Nanobody design against a DUF4286 domain-containing protein

The target is a DUF4286 domain-containing protein from Flavobacteriaceae.

Target sequence: MIIYNITMNIDESIHIEWLEWIKEYVQQILATNLFAKVVLIKVLVDEDMSGITYSVQYYVNSKLDLEVFQNKYYADFQSIALKRFGDKMLIFSTELELIEEFKFIKSQ

Starting nanobody, numbered sequentially like the target: EVQLVESGGGLVQTGDSLRLSCAASGSTINVYNAAWFRQAPGKQRELVARVDGDDNIQYADFAKVRFTISRDTAKQTVYLQMSSLRPEDTAVYYCAVNDGLIFYWGQGTQVTVSS

The predicted pose of the binder on its target:
């Protein structure tokens, strides 16, 4: 399982519009059937001069599906985001591999 | 501990060039995901340029022709080459680095462009 993590720093002036936009965009991405789920996370930091930081995590079953997303959809995402939000938003991506998910196992 | 230190700012005249540097230090940081922002007095911050680990580069419209972002990952340093400077470029310039989740910001370097 690959997690394609997109971290965004959003200026306060565009925050409400950006939240509406990203939620609509995530639904369109889920409709492609490339992803098992998408998680929208607010990064809880105290940044004196920088807007609000979010992580959008795309859970994709294989590297191949990720490459389809990157080649077919991600370039358009960046272009659309630039046109709408321009210099008010900063985007970076990171590829993560889910190694193992743990659950508490009660001792007997 | 991550530390970013900007340098290369100063007072210049319209039409001059400046090269800003941002040195990153820390045991767990690299400069693959880096950006420059600027903030003029009484204004909100604005993106100048960014570069990611795949070498995808974005410039603000005002920067597309006149400014160049680059980095030297071996030296953990980010650069902003600024040319044809104008009084409206007067601002504090900040570098930023992202580790995949957290943005780290430098203290900023003042650039002042006189007519």
């Amino acid at each position: 399982m690959i997690i394609y993590n997109i971290t965004m720093n959003i200026d306060e002036s565009i925050h409400i519009e950006w939240l509406e936009w990203i939620k609509e965009y995530v639904q369109q991405i889920l409709a492609t059937n490339l992803f098992a789920k998408v998680v929208l996370i607010k990064v809880l930091v105290d940044e004196d001069m920088s807007g609000i930081t979010y992580s959008v995590q795309y859970y994709v079953n294989s590297k191949l599906d990720l490459e389809v997303f990157q080649n077919k959809y991600y370039a358009d995402f960046q272009s659309i985001a630039l046109k709408r939000f321009g210099d008010k938003m900063l985007i970076f991506s990171t590829e993560l591999e889910l190694i193992e998910e743990f659950k508490f196992i009660k001792s007997q | 501990e991550v530390q970013l230190v900007e340098s290369g700012g100063g007072l210049v005249q319209t039409g001059d060039s400046l090269r800003l540097s941002c040195a990153a230090s820390g045991s767990t940081i690299n400069v693959y995901n880096a950006a420059w922002f600027r903030q003029a007095p009484g204004k909100q911050r604005e993106l100048v340029a960014r570069v990611d680990g795949d070498d995808n580069i974005q410039y603000a419209d005002f920067a597309k022709v006149r400014f160049t972002i680059s980095r030297d990952t071996a030296k953990q340093t980010v650069y902003l080459q600024m040319s044809s400077l104008r009084p409206e470029d007067t601002a504090v310039y900040y570098c930023a680095v992202n580790d995949g989740l957290i943005f780290y910001w430098g203290q900023g370097t003042q650039v002042t462009v006189s007519s």

Every structure and effect on binding described here is computed, not measured.

Step 1. What happens when the binder receives p.Val51Ile in CDR2 and p.Gly100Asn in CDR3?

Prediction: The pair is expected to help. Residue 51 only grazes target Phe92, before and after. The backbone at 100 keeps its hydrogen bond to target Thr7 but loses the one to Asn5. These contacts do not explain the gain, and neither mutation can be credited alone. Both enter the working design.

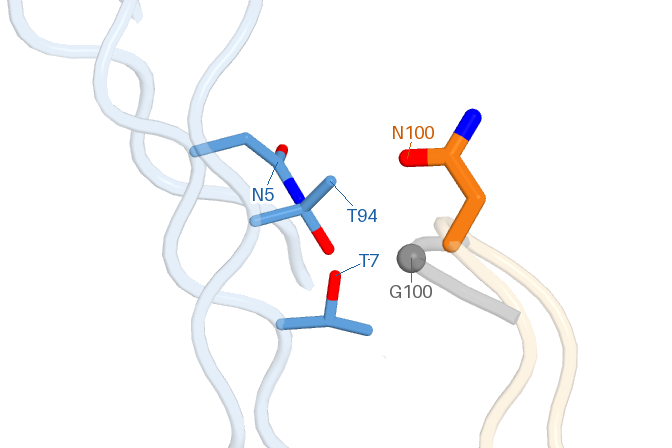
The p.Gly100Asn site, with the old residue in gray, the new one in orange and target Asn5, Thr7 and Thr94 in blue. Dashes in these pictures mark polar contacts in a single prediction; the text counts only contacts that most of the models share.

Step 2. How does p.Asn33Gln, which lengthens a CDR1 amide, affect the working design?

Prediction: It is expected to hurt. Gln33 still lies against target Phe92, and both it and binder Asp52 gain hydrogen bonds to the Ser93 backbone. However, binder Asn100 and Phe103 lose their contacts with target Thr7, suggesting that the new bonds come at the expense of CDR3 seating. Asn33 stays.

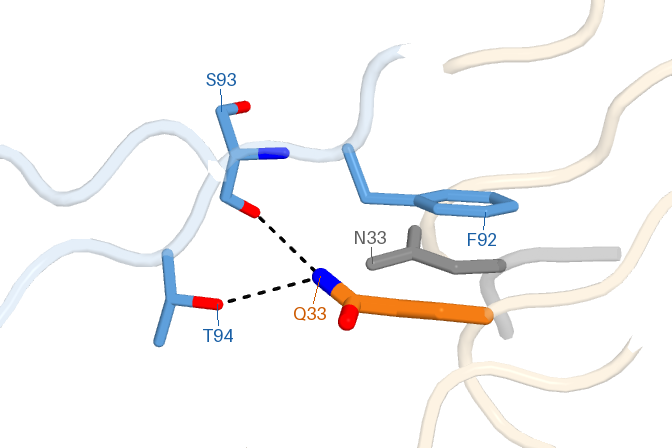
The p.Asn33Gln mutation beside target Phe92, Ser93 and Thr94.

Step 3. What does an aromatic ring in CDR3, p.Asn100Phe, do?

Prediction: It is predicted to be strongly advantageous. Asn100 offered only a backbone hydrogen bond to target Thr7. Phe100 keeps that bond and packs against target Asn5, Thr94 and Leu96, while binder Arg45 gains a salt bridge to target Asp11. The broad ring probably helps by covering strand surface that the small amide left exposed. Phe100 joins the working design.

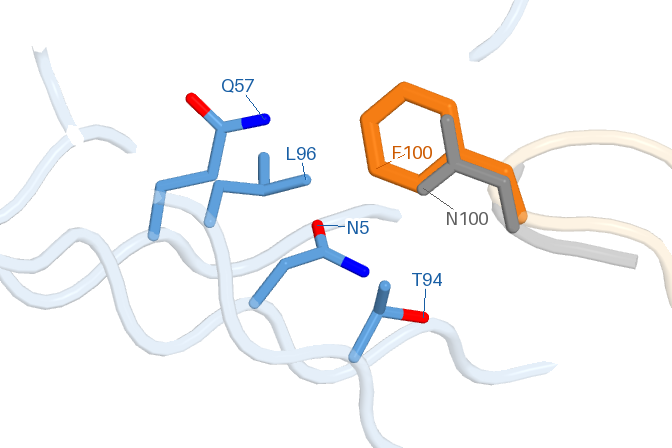
The p.Asn100Phe mutation with target Asn5, Gln57, Thr94 and Leu96.

Step 4. How do p.Phe100Leu and p.Leu101Ile fare together in CDR3?

Prediction: They are expected to hurt greatly. Leu100 retains the backbone bond to target Thr7 and the packing on Thr94 and Leu96, but no longer reaches Asn5. Ile101 adds target Ser55 to the existing Val43 contact. Losing the flat ring or branching the neighboring side chain could be responsible. Neither is kept.

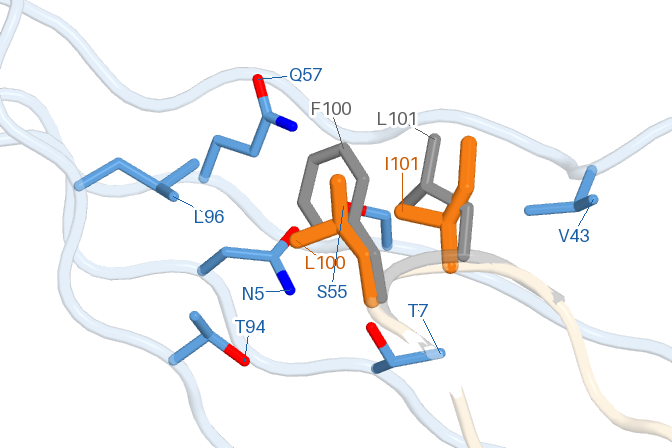
The p.Phe100Leu and p.Leu101Ile mutations with target Asn5, Val43, Ser55, Thr94 and Leu96.

Step 5. What follows from placing a charge in CDR3 with p.Phe103Glu?

Prediction: The mutation is predicted to be severely damaging. Phe103 spans target Thr7, Asn9, Thr53, Leu90 and Phe92, whereas the Glu103 variant cannot be placed reliably on the target. A carboxylate is costly to strip of water and probably cannot replace a ring on this partly hydrophobic surface. Phe103 remains.

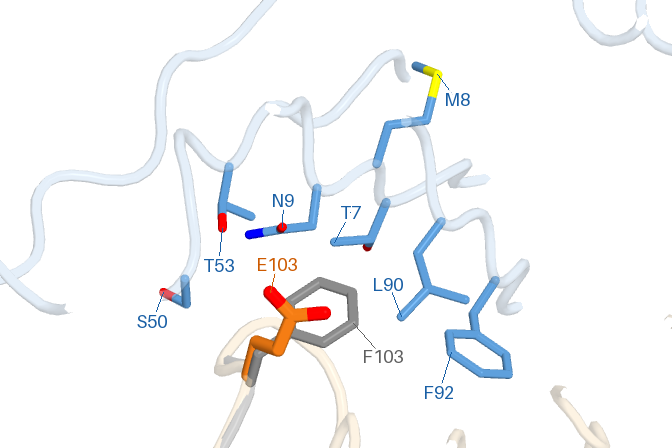
The p.Phe103Glu variant laid onto the earlier pose, with target Thr7, Asn9, Thr53, Leu90 and Phe92.

Step 6. What if CDR3 gains one ring and loses another, through p.Leu101Tyr and p.Phe103Leu?

Prediction: The combination is expected to hurt badly. Tyr101 touches target Val43, as leucine did. Leu103 holds on to target Asn9, Leu90 and Phe92 but gives up Thr7 and Thr53, and binder Phe100 loses target Thr94. Leucine may be too small for this site, though the tyrosine could share the blame. Both are discarded.

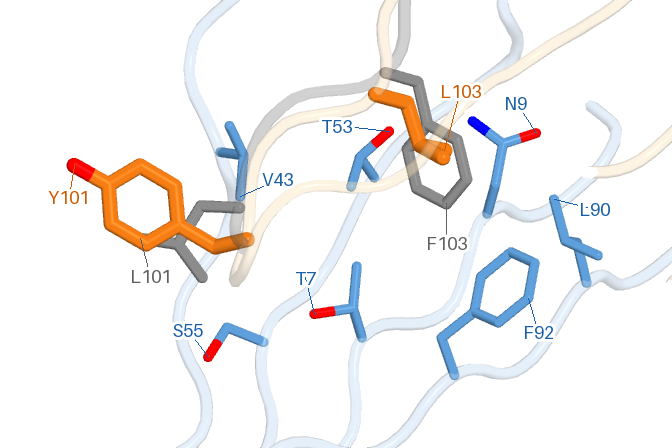
The p.Leu101Tyr and p.Phe103Leu mutations with target Thr7, Val43, Thr53, Leu90 and Phe92.

Step 7. What is the effect of making CDR2 more hydrophobic with p.Asp52Val?

Prediction: A large damaging effect is predicted. Valine rests on target Phe92 just as aspartate did. Elsewhere, the binder's framework loses the salt bridge from Arg45 to target Asp11 and the backbone hydrogen bond from Leu47 to target Asp87. Aspartate may therefore help set the angle at which the nanobody docks. Asp52 is retained.

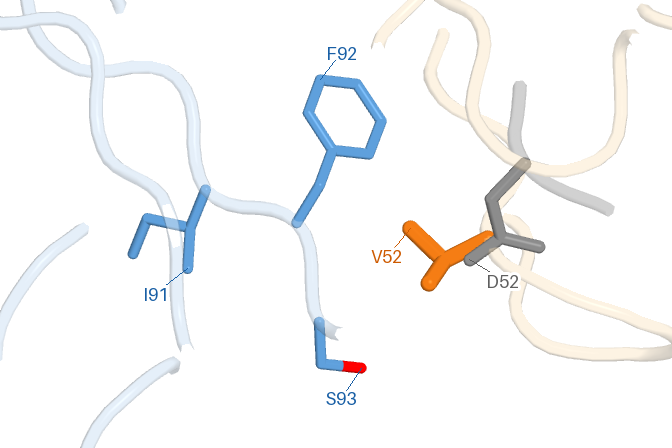
The p.Asp52Val mutation near target Ile91, Phe92 and Ser93.

Step 8. How does CDR3 respond to p.Asn98Thr with p.Leu101Val?

Prediction: These mutations are expected to hurt considerably. Asn98 lay against target Phe92 and Leu101 against Val43, but the variant has no dependable binding position. Both replacements branch close to the backbone and might alter the loop's shape, although their effects cannot be separated. The working design is unchanged.

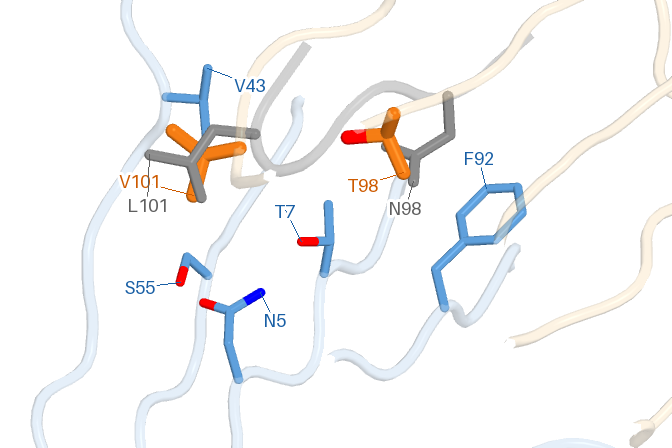
The p.Asn98Thr and p.Leu101Val mutations with target Thr7, Val43, Ser55 and Phe92.

Step 9. What comes of adding bulk with p.Ala34Leu in CDR1 and p.Arg50Trp in CDR2?

Prediction: The pair is predicted to be highly damaging. Residue 34 hardly meets target Phe92 in either form. Arg50 packed along target Leu90 and Phe92 and hydrogen-bonded to the Ile91 backbone, while Trp50 keeps only Phe92. Binder Arg45 also loses its bond to the target Ser50 backbone, and binder Tyr94 leaves target Met49. A rigid ring may be unable to copy arginine's reach, but Leu34 could also contribute. Neither is adopted.

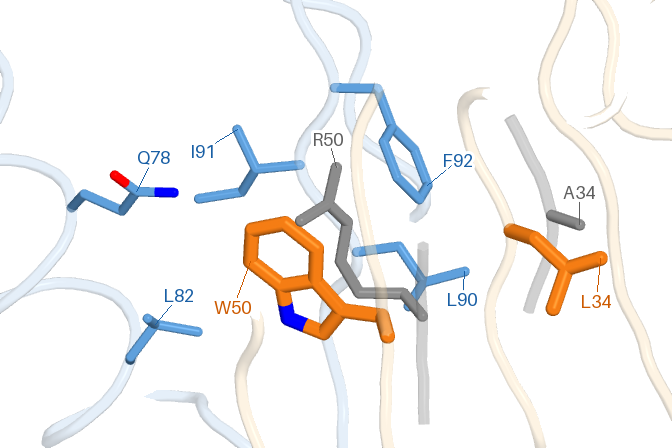
The p.Ala34Leu and p.Arg50Trp mutations with target Leu90, Ile91 and Phe92.

Step 10. What does adding a hydroxyl to a CDR3 ring, p.Phe100Tyr, change?

Prediction: It is predicted to be tolerated, with essentially no change. Tyr100 preserves the packing on target Asn5, Thr94 and Leu96 and the backbone bond to Thr7, and adds a hydrogen bond to Gln57. That bond may merely repay the hydroxyl's lost contact with water, leaving the ring as the useful feature. The working design keeps Phe100.

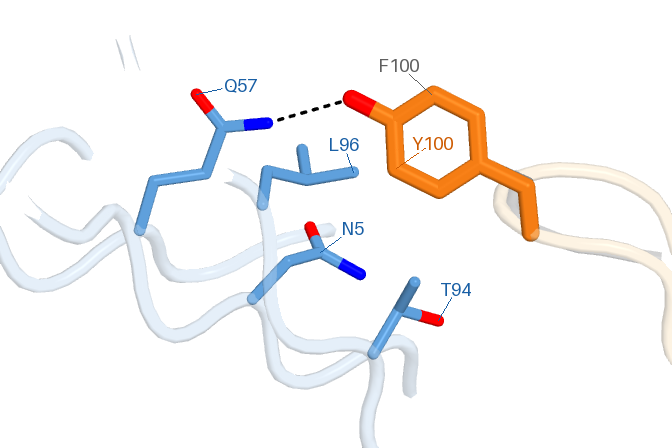
The p.Phe100Tyr mutation with target Asn5, Gln57, Thr94 and Leu96.

Step 11. What results from p.Arg50Glu and p.Asp52Gly, which rearrange the charges of CDR2?

Prediction: They are expected to hurt severely. Glu50 retains target Phe92 but loses Leu90 and the Ile91 backbone, and Gly52 makes no lasting contact. Binder Arg45 also loses target Asn9, Asp11 and Ser50. Glutamate cannot donate arginine's hydrogen bond and glycine has no side chain to pack, so either could unsettle the interface. Both are dropped.

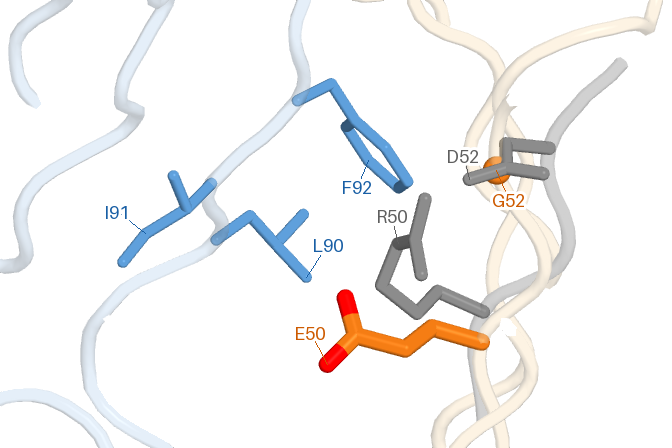
The p.Arg50Glu and p.Asp52Gly mutations beside target Leu90, Ile91 and Phe92.

Step 12. How does the binder fare with p.Phe100Gly and p.Leu101Glu in CDR3?

Prediction: The pair is predicted to be very damaging. No convincing complex emerges, so the new contacts are unknown. Glycine removes the ring that covered target Asn5, Thr94 and Leu96, and glutamate puts a charge where leucine met Val43. The loss of hydrophobic packing is a plausible cause. Phe100 and Leu101 stay.

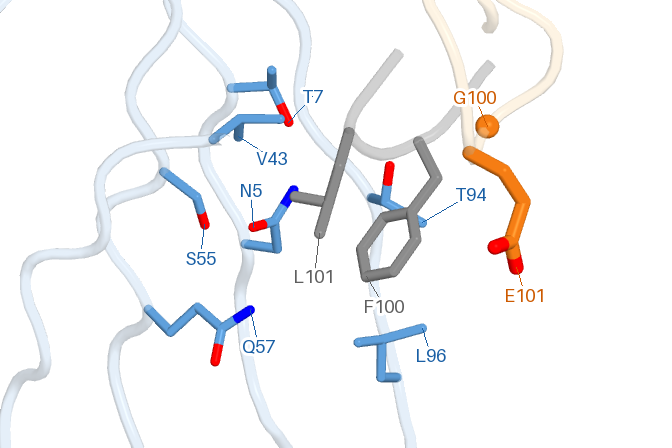
The p.Phe100Gly and p.Leu101Glu variant laid onto the earlier pose, with target Asn5, Val43, Thr94 and Leu96.

Step 13. What happens when p.Phe103His exchanges one CDR3 ring for another?

Prediction: The exchange is expected to hurt greatly. Phenylalanine's packing from target Thr7 across to Leu90 and Phe92 gives way to an uncertain placement. Histidine is aromatic but smaller and more polar. Together with the glutamate and leucine variants, this suggests that the site needs both size and hydrophobicity. Phe103 is kept.

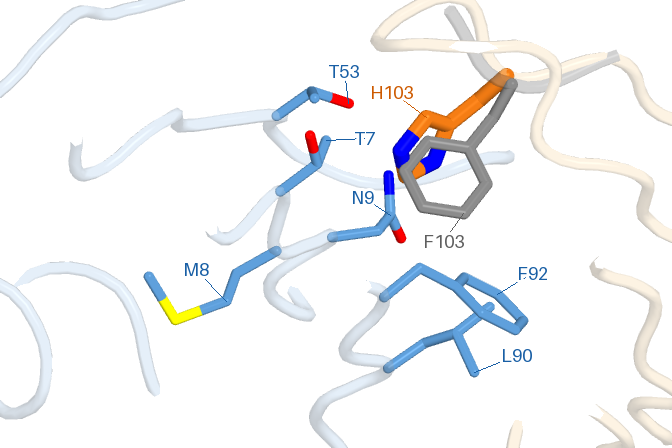
The p.Phe103His variant laid onto the earlier pose, with target Thr7, Asn9, Thr53, Leu90 and Phe92.

Step 14. What does p.Leu101Phe do on its own in CDR3?

Prediction: It is predicted to be damaging, though less so than the paired mutations involving this position. Phe101 keeps leucine's contact with target Val43 and adds Ser55, so the contacts do not explain the decline. Leucine's shape may simply fit better. Leu101 remains.

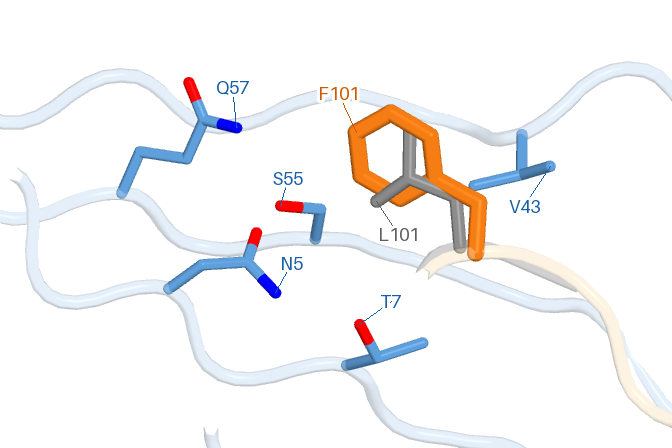
The p.Leu101Phe mutation with target Thr7, Val43, Ser55 and Gln57.

Step 15. What is the consequence of removing a CDR1 side chain with p.Asn33Gly?

Prediction: It is expected to hurt badly. Asn33 packed against target Phe92, which glycine only brushes. Binder Arg45 loses its hydrogen bonds to target Asn9 and Ser50. Binder Glu46 is no longer close to the like-charged target Asp87, but any relief seems insufficient. Since glutamine also fared worse, asparagine's length appears well matched here, and it stays.

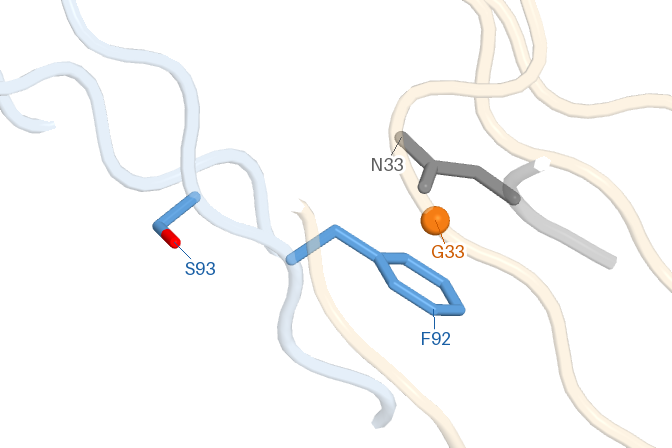
The p.Asn33Gly mutation near target Phe92 and Ser93.

Step 16. How do the uncharged replacements p.Arg50Met and p.Asp52Tyr perform in CDR2?

Prediction: Together they are predicted to be strongly damaging. Both touch target Phe92, but Met50 lacks arginine's Leu90 packing and Ile91 backbone bond. Binder Phe103 gains target Met8, while binder Ala35 loses target Leu90 and binder Arg45 loses target Asn9 and Asp11. Touching Phe92 seems insufficient to preserve the wider interface, whichever mutation is responsible. Neither is carried forward.

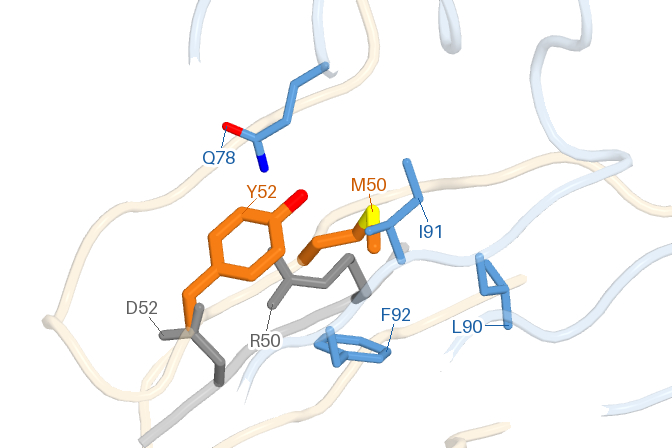
The p.Arg50Met and p.Asp52Tyr mutations with target Leu90, Ile91 and Phe92.

Step 17. What does a long, flexible CDR2 side chain, p.Asp52Met, do alone?

Prediction: It is expected to hurt substantially. Met52 extends the packing from target Phe92 to Ser93. Binder Asn33 and Leu47 gain hydrogen bonds to target Ser93 and Asp87, respectively, and binder Phe103 reaches target Met8. Yet binder Arg45 loses target Asn9, Asp11 and Ser50. Every variant at 52 breaks the Asp11 salt bridge, supporting an indirect positioning role for Asp52, which stays.

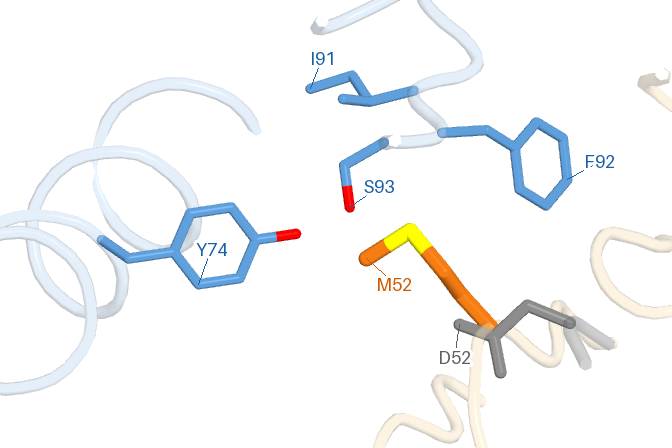
The p.Asp52Met mutation with target Tyr74, Ile91, Phe92 and Ser93.

Step 18. What if hydrophobic bulk moves along CDR3, through p.Leu101Ser and p.Ile102Phe?

Prediction: The shift is predicted to be severely damaging. Leu101 packed on target Val43, while Ile102 only skimmed Val43 and Val45. The variant finds no reliable position on the target. Serine may give up useful packing, or the new ring may disturb the loop. Both are set aside.

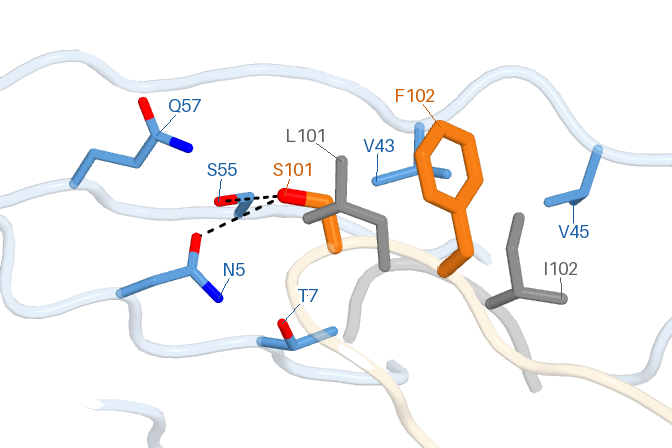
The p.Leu101Ser and p.Ile102Phe mutations with target Val43, Val45 and Ser55.

The best design overall comes from step 3 and differs from the start by p.Val51Ile and p.Gly100Phe. It is predicted to be far better than the starting nanobody, although confidence in its modelled interface is only moderate.

Final sequence: EVQLVESGGGLVQTGDSLRLSCAASGSTINVYNAAWFRQAPGKQRELVARIDGDDNIQYADFAKVRFTISRDTAKQTVYLQMSSLRPEDTAVYYCAVNDFLIFYWGQGTQVTVSS

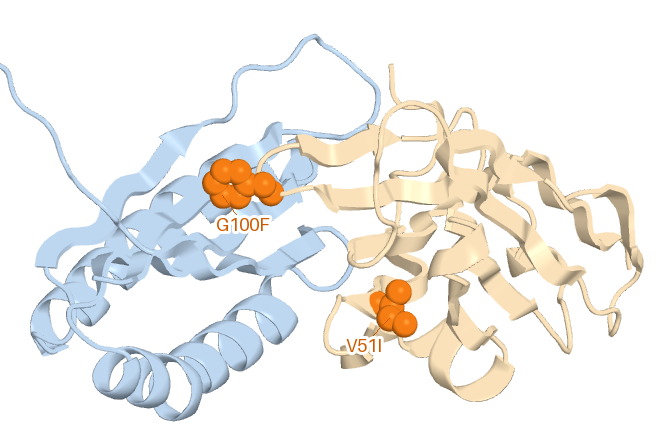
The final complex, with the target in pale blue, the binder in pale orange and the side chains that differ from the start as orange spheres.

What does this target want from a binder? The predictions favor hydrophobic CDR3 side chains laid across its strands. Binder position 100 does best with phenylalanine or tyrosine over target Asn5, Thr94 and Leu96, with its backbone bonded to Thr7. Position 103 favors phenylalanine across target Thr7, Asn9, Thr53, Leu90 and Phe92, and position 101 favors leucine against target Val43.

Around target Phe92, the predictions favor keeping the binder's polar Asn33 and Asp52. Binder Arg50, which bonds to the target Ile91 backbone, and Asn98 also look worth keeping, though they were changed only in pairs. In the framework, Arg45 was never mutated, but its links to target Asn9, Asp11 and Ser50 are often lost in poorer designs.

The predictions argue against a smaller or polar residue at binder position 103, a hydrophobic one at 52, and either lengthening or removing the side chain at 33. An added contact is not enough reason to keep a mutation, especially when it displaces contacts elsewhere.